The target is an anti-sigma factor antagonist from Succinivibrionaceae, possibly a single domain of it: MQVTTSKLENKTLFAIDGRIDATTAPQLENTMLGKTQEASEAVLVDFSNVEYISSAGLRTMLKLAKLCNSKKLALRLFGLKPNVLEVFKVSGFSGIIKINADLNEALSSL

The starting binder is a nanobody, numbered sequentially along its chain: QVQLVESGGGSVQAGGSLRLSCAASGTISSIYAMGWFRQAPGKEREGVAALNTRTGETYYADSVKGRFTVSLDNAKNTVYLQMNSLKPEDTALYYCAAGKPWLDDPGWVDYVNYWGQGTQVTVSA

The two are predicted to dock like this:
């Protein structure tokens, strides 16, 4: 599992590649929460190369959502594969985290 | 706005059974997790059992597995905790809890959105 951080204007973009499980979630959490402390305007998370997410991964996303809310940052996830999106839906996460089809939709929703 | 009202607490001897109930009302369509926490005197609040209100997936703390059962009556919006083979160390104030998201995460109090008032369970030797 790899996570890449980049800037898009005043927005922070995380790109995740691989599986988000109990083994990989700590690295993802440290990177995203750490970088989000310095973020402004919005945080965008690219899920297009994410094949699997466990409960540990969902917890990491909830921590990120809480941090973004406390700092008044918009948070958008995009590019979720159908199986990953279903996990978000049945766990109630799609009702508390905004999810878009792709980057362009995520940017337009800001 | 979700309101949670517990009932069914009381005193029993070790080896006995109790059934706790928690009736939920208000905007419950946003709730994906319901369950139970407990807090003994001088201890931190800990997760006991929970379920996903959509899929029925359950979680139990290791200390209660095989003895406690969490269940949901969707028609009444009521979650139950059946507590069998009770031990003195089960003595605690038991709280009903509800969360907007479901997480299979032991003792995660920070993700609970709504709490009940608590009901006392006392187990004597």
């Amino acid at each position: 599992m790899q996570v890449t951080t980049s800037k898009l204007e005043n927005k922070t973009l995380f790109a995740i590649d691989g599986r988000i499980d109990a083994t990989t979630a700590p690295q993802l959490e440290n990177t995203m929460l750490g970088k989000t402390q310095e973020a402004s305007e919005a945080v965008l998370v690219d899920f297009s190369n994410v094949e699997y997410i466990s409960s540990a991964g969902l917890r990491t996303m909830l921590k990120l959502a809480k941090l973004c809310n406390s700092k008044k940052l918009a948070l958008r996830l995009f590019g979720l594969k159908p199986n990953v999106l279903e996990v978000f839906k049945v766990s109630g996460f799609s009702g508390i985290i905004k999810i878009n089809a792709d980057l362009n939709e995520a940017l337009s929703s800001l | 706005q979700v309101q949670l009202v517990e009932s069914g607490g009381g005193s029993v001897q070790a080896g006995g059974s109790l059934r706790l109930s928690c009736a939920a009302s208000g905007t419950i369509s946003s709730i994906y997790a319901m369950g139970w926490f407990r807090q003994a005197p001088g201890k931190e609040r800990e997760g006991v059992a929970a379920l996903n209100t959509r899929t029925g997936e359950t979680y139990y703390a290791d200390s209660v597995k095989g003895r406690f059962t969490v269940s949901l009556d969707n028609a009444k919006n009521t979650v139950y905790l059946q507590m069998n083979s009770l031990k003195p160390e089960d003595t605690a104030l038991y709280y009903c809890a509800a969360g907007k998201p479901w997480l299979d995460d032991p003792g995660w109090v920070d993700y609970v959105n709504y709490w009940g008032q608590g009901t006392q369970v006392t187990v004597s030797a």

The site is mostly helical. On the target, Leu58, Leu62, Phe93 and Ile96 offer hydrophobic surface, with Ser55 and the positively charged Arg59 and Lys66 nearby, while Val90 and Ser91 lead into a loop at Gly92. The nanobody meets the stretch from Val90 to Gly92 with Tyr32 of CDR1, Asn52 and Thr55 of CDR2, and Trp102 of CDR3. Other CDR3 residues cover the rest. Every structure and outcome here is a computed prediction, untested by experiment.

The first mutant is K100R, in CDR3, and the modelled interaction gets weaker. The binder's Lys100 rests against the target's Ile96, whereas with arginine there is no reliable pose. The charge is the same, so the broader guanidinium group may be the difficulty. The starting design stays.

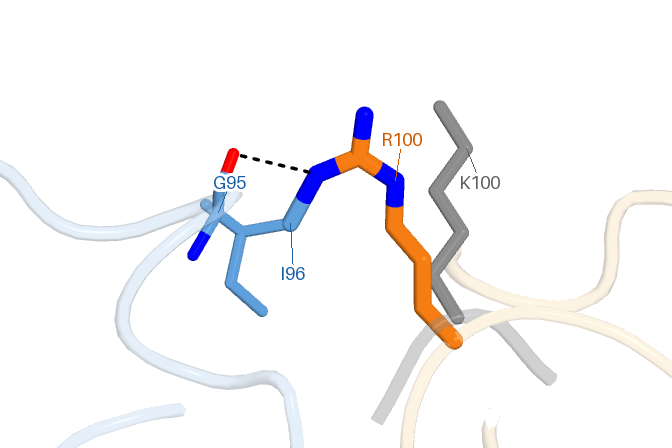
K100R beside the target's Gly95 and Ile96, with the old side chain in gray, the new one in orange and target residues in blue. Each close-up shows one of several predicted models, with close polar atoms joined by dashes; the description keeps to bonds found in a majority of the models.

V109E, also in CDR3, makes the modelled interaction much weaker. The binder's Val109 has no lasting contact with the target, yet glutamate leaves the complex without a dependable pose. Contacts do not explain this; perhaps valine supports the loop's own shape.

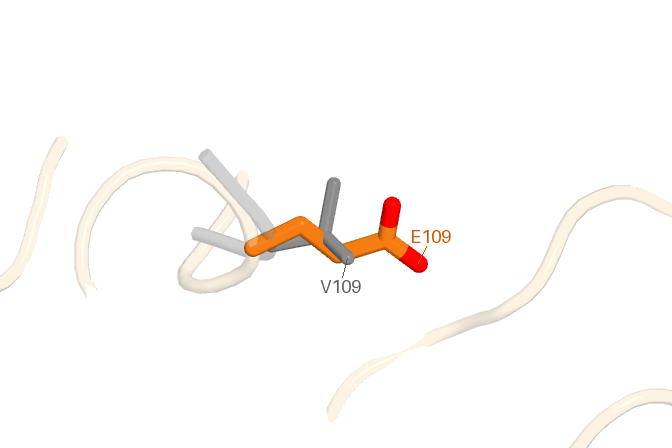
V109E laid onto the earlier design's pose, with no target residue close enough to draw.

With D104P, the modelled interaction gets stronger. The binder's Asp104 only grazes the target's Ser55, while proline settles against it. Proline also restricts the backbone, which may hold CDR3 in a suitable conformation. This becomes the best design so far.

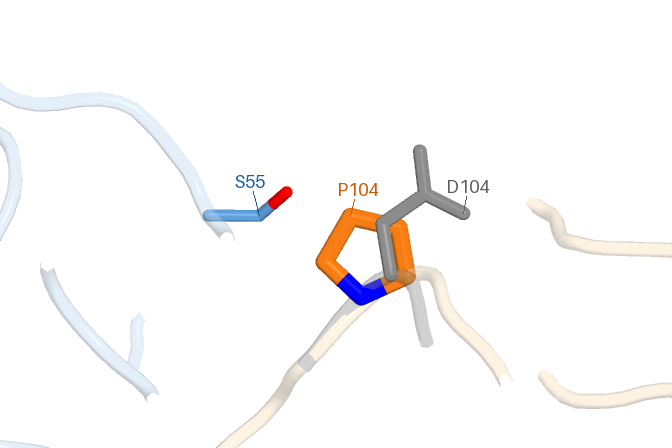
D104P with the target's Ser55.

P101I strengthens the modelled interaction and is carried forward too. The binder's Pro101 lies against the target's Phe93 and Ile96; isoleucine keeps both and reaches Leu62. Elsewhere, the binder's Lys100 leaves Ile96, and its Asp110 and Tyr111 let go of Lys66. Fuller coverage of the hydrophobic patch apparently outweighs those losses.

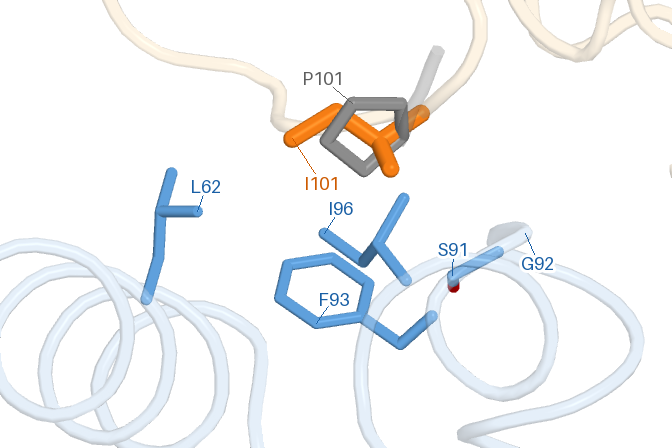
P101I among the target's Leu62, Ser91, Gly92, Phe93 and Ile96.

L103V gives a weaker modelled interaction and is set aside. The binder's Leu103 sits against the target's Leu58, Arg59 and Phe93. Valine, shorter by a carbon, keeps Arg59 and Phe93 but misses Leu58, which suggests that reach matters here as well as hydrophobicity.

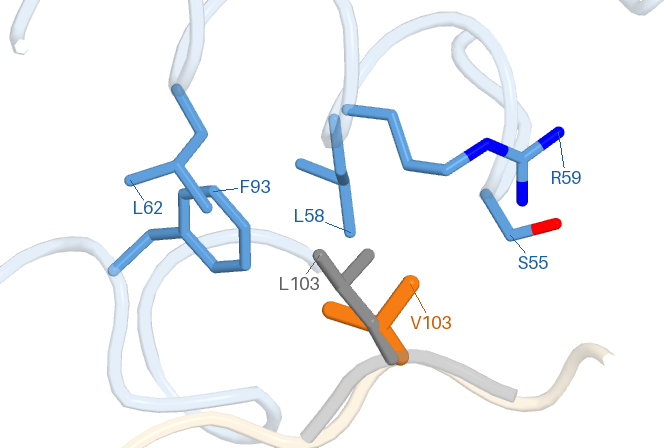
L103V with the target's Ser55, Leu58, Arg59, Leu62 and Phe93.

For N52M, in CDR2, the modelled interaction is far weaker. The binder's Asn52 hydrogen bonds to the backbone of the target's Val90. Methionine touches that valine but cannot replace the bond, and the binder's Thr55 loses its own contact with Val90. The polar link probably positions this part of CDR2, and asparagine stays.

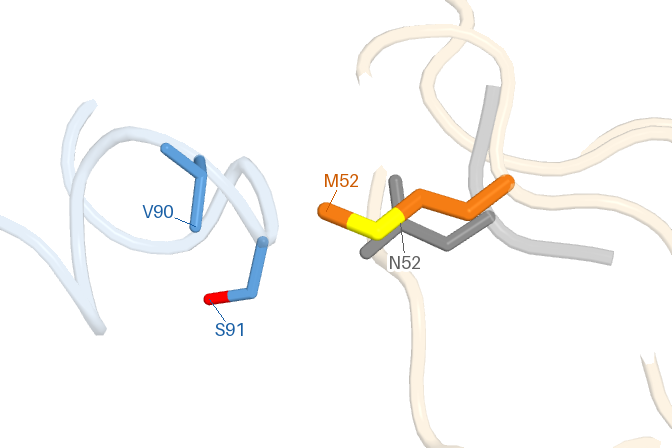
N52M next to the target's Val90 and Ser91.

Y111I yields a stronger modelled interaction and is the new best design so far. The binder's Tyr111 leans on the target's Leu62, whereas isoleucine merely brushes Leu62 and Arg59. The gains lie elsewhere: the binder's Leu103 reaches the target's Ser55, and Arg59 picks up a hydrogen bond to the Gly107 backbone and a salt bridge with Asp110. Removing the ring plausibly lets CDR3 close around that arginine.

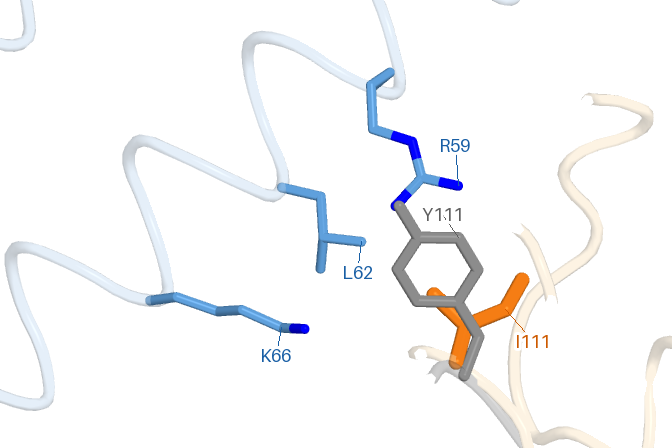
Y111I with the target's Arg59, Leu62 and Lys66.

L103K sharply weakens the modelled interaction. The binder's Leu103 now nestles among the target's Ser55, Leu58, Arg59 and Phe93, and with lysine no trustworthy pose emerges. A positive charge is likely unwelcome in a largely hydrophobic spot beside an arginine.

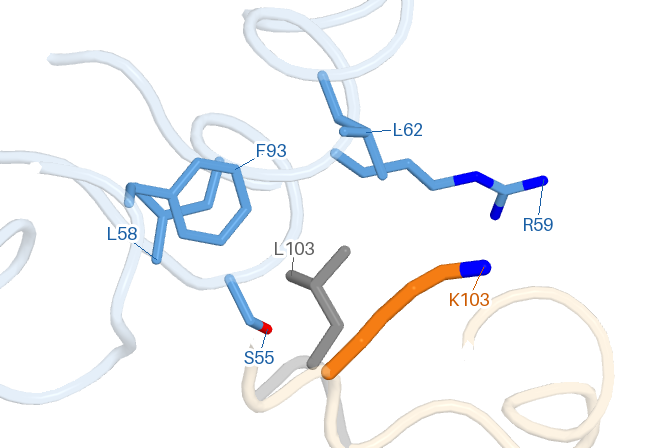
L103K amid the target's Ser55, Leu58, Arg59, Leu62 and Phe93.

The double mutant Y32T/N52L has a much weaker modelled interaction. The binder's Tyr32 spans the target's Val90, Ser91 and Gly92, but threonine misses Val90, and leucine at 52 gives up the hydrogen bond without forming a stable contact. The binder's Thr55, Trp102 and Leu103 also lose packing. New links from its Arg54 to the target's Glu86, Lys100 to Ile96 and Asp105 to Ser55 evidently do not compensate. This mutant cannot divide the blame between its swaps, and neither is kept.

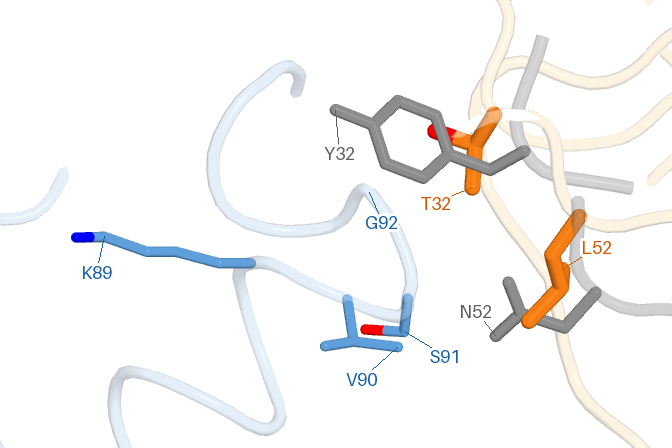
Y32T/N52L facing the target's Lys89, Val90, Ser91 and Gly92.

Under Y32Q alone, the modelled interaction also gets much weaker. Glutamine keeps the target's Ser91 and Gly92 but misses Val90, while the binder's Trp102 stops packing against Ser91 and its Pro104 leaves Ser55. Tyrosine's broad ring seems both to cover this stretch and to help seat CDR3.

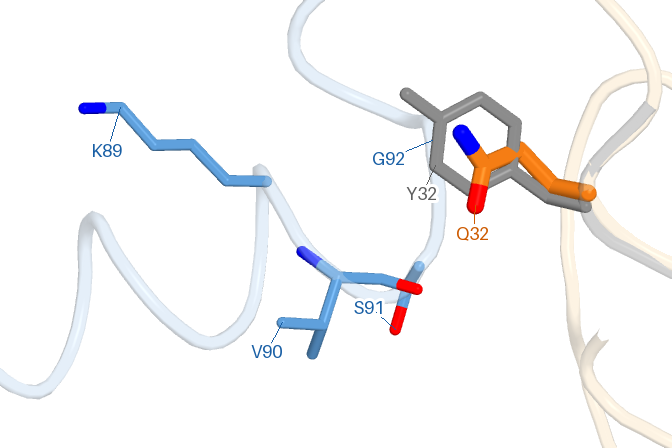
Y32Q facing the target's Lys89, Val90, Ser91 and Gly92.

W102R leaves the modelled interaction far weaker. The binder's Trp102 rests on the target's Ser91, and their backbones share a hydrogen bond. Arginine could in principle make the same bond, yet no convincing pose results. A flexible, charged side chain may support this part of the loop less well than a ring.

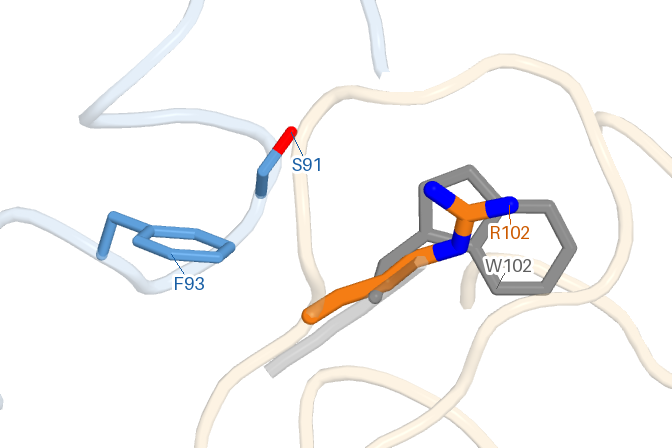
W102R laid onto the earlier design's pose, near the target's Ser91 and Phe93.

With L103F/P104F, the modelled interaction weakens greatly. Phenylalanine at 103 makes no consistent contact. Instead, the binder's Phe104 takes over the target's Ser55, Leu58, Arg59 and Phe93, where proline touched only Ser55, and the bond from the binder's Gly107 to Arg59 disappears. The pair seems to rearrange the loop, so covering the same residues is not enough. Both swaps are dropped.

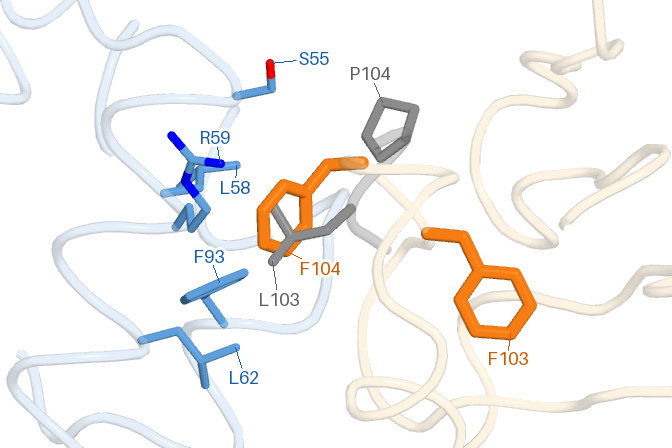
L103F/P104F with the target's Ser55, Leu58, Arg59, Leu62 and Phe93.

W102Y/I111V makes the modelled interaction stronger, and both swaps enter the best design so far. The binder's Tyr102 preserves the backbone hydrogen bond with the target's Ser91, though not tryptophan's packing. Val111 just skims the target's Leu62 and no longer brushes Arg59. These contacts do not account for the gain, and neither swap can be credited alone.

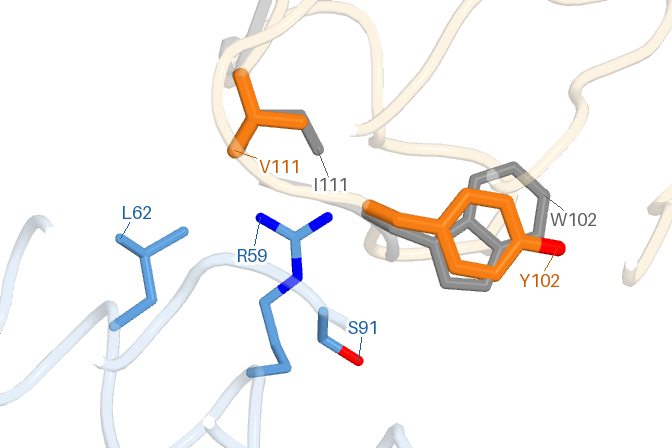
W102Y/I111V with the target's Arg59, Leu62 and Ser91.

Y102R produces a far weaker modelled interaction. In place of the binder's Tyr102 and its backbone bond to the target's Ser91, arginine again gives no reliable pose. Since both tryptophan and tyrosine sustain that bond, an uncharged ring appears to suit the position.

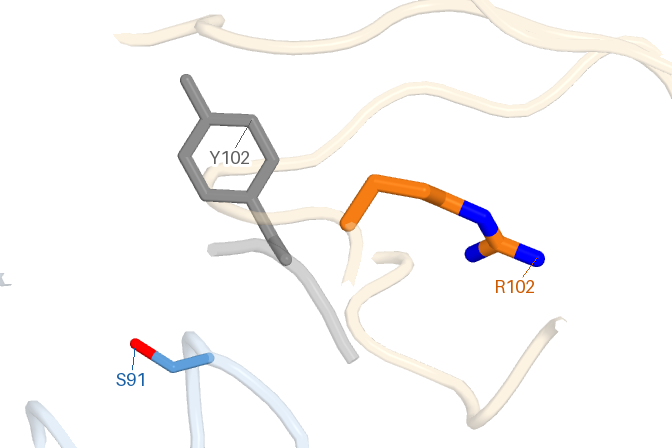
Y102R beside the target's Ser91.

After D110N, the modelled interaction is much weaker. By now the binder's Asp110 forms salt bridges with the target's Arg59 and Lys66. Asparagine has nearly the same shape but only grazes Lys66, and the binder's Gly107 loses its bond to Arg59. So close a substitution points to the negative charge as what matters, and aspartate stays.

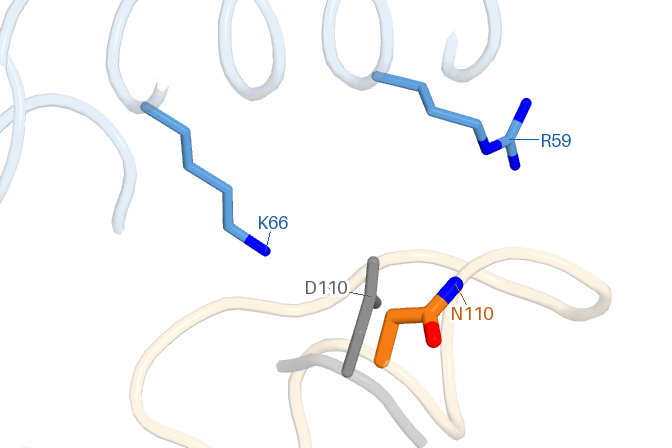
D110N with the target's Arg59 and Lys66.

Y32H/L103P weakens the modelled interaction by a wide margin and is not kept. Histidine at 32 retains the target's Ser91 and Gly92 but misses Val90, and proline at 103 holds none of leucine's contacts. The binder's Gly107 and Asp110 also lose their links to Arg59, and Asp110 its bridge to Lys66. Either swap, or both, could be responsible.

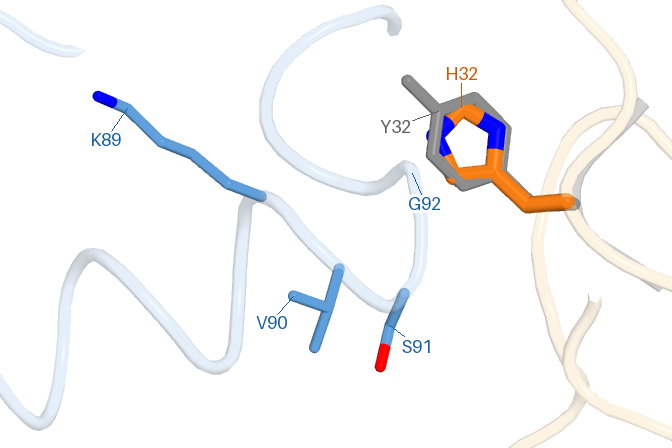
The Y32H swap beside the target's Lys89, Val90, Ser91 and Gly92.

The best design overall differs from the start by P101I/W102Y/D104P/Y111V, all in CDR3. Its modelled interaction is far stronger than the starting one, and its interface is predicted with confidence.

Its sequence is: QVQLVESGGGSVQAGGSLRLSCAASGTISSIYAMGWFRQAPGKEREGVAALNTRTGETYYADSVKGRFTVSLDNAKNTVYLQMNSLKPEDTALYYCAAGKIYLPDPGWVDVVNYWGQGTQVTVSA

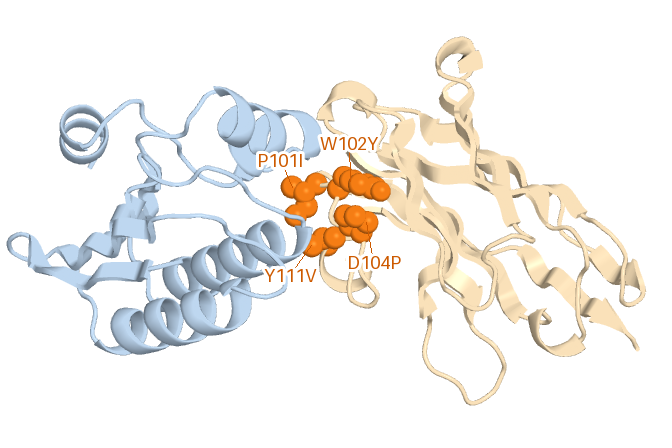
The whole final complex, with the target in pale blue, the binder in pale orange and side chains that differ from the start as orange spheres.

On the target's hydrophobic patch, the predictions favor aliphatic side chains with enough reach: isoleucine at binder position 101 against Leu62, Phe93 and Ile96, and leucine at 103 against Leu58, Arg59 and Phe93. Proline at 104 suits the neighbouring Ser55. Shortening Leu103 or making it lysine is disfavored, as are the combinations that put phenylalanine or proline there.

Along the target's Val90, Ser91 and Gly92, the predictions favor tyrosine at binder position 32, since every replacement tried misses Val90. They also favor asparagine at 52, bonded to the Val90 backbone with Thr55 packed alongside, and an aromatic residue at 102, whose backbone pairs with Ser91. Avoid trading Asn52 for a hydrophobic residue or placing arginine at 102.

For the target's Arg59 and Lys66, the predictions favor negative charge. The binder's Asp110 bridges both, while Asp105 and the Gly107 backbone also engage Arg59. A smaller aliphatic residue at 111 seems to leave room for this network. Avoid neutralizing Asp110, but also avoid glutamate at 109 and arginine at 100, where residues outside the final interface still affect the predicted binding.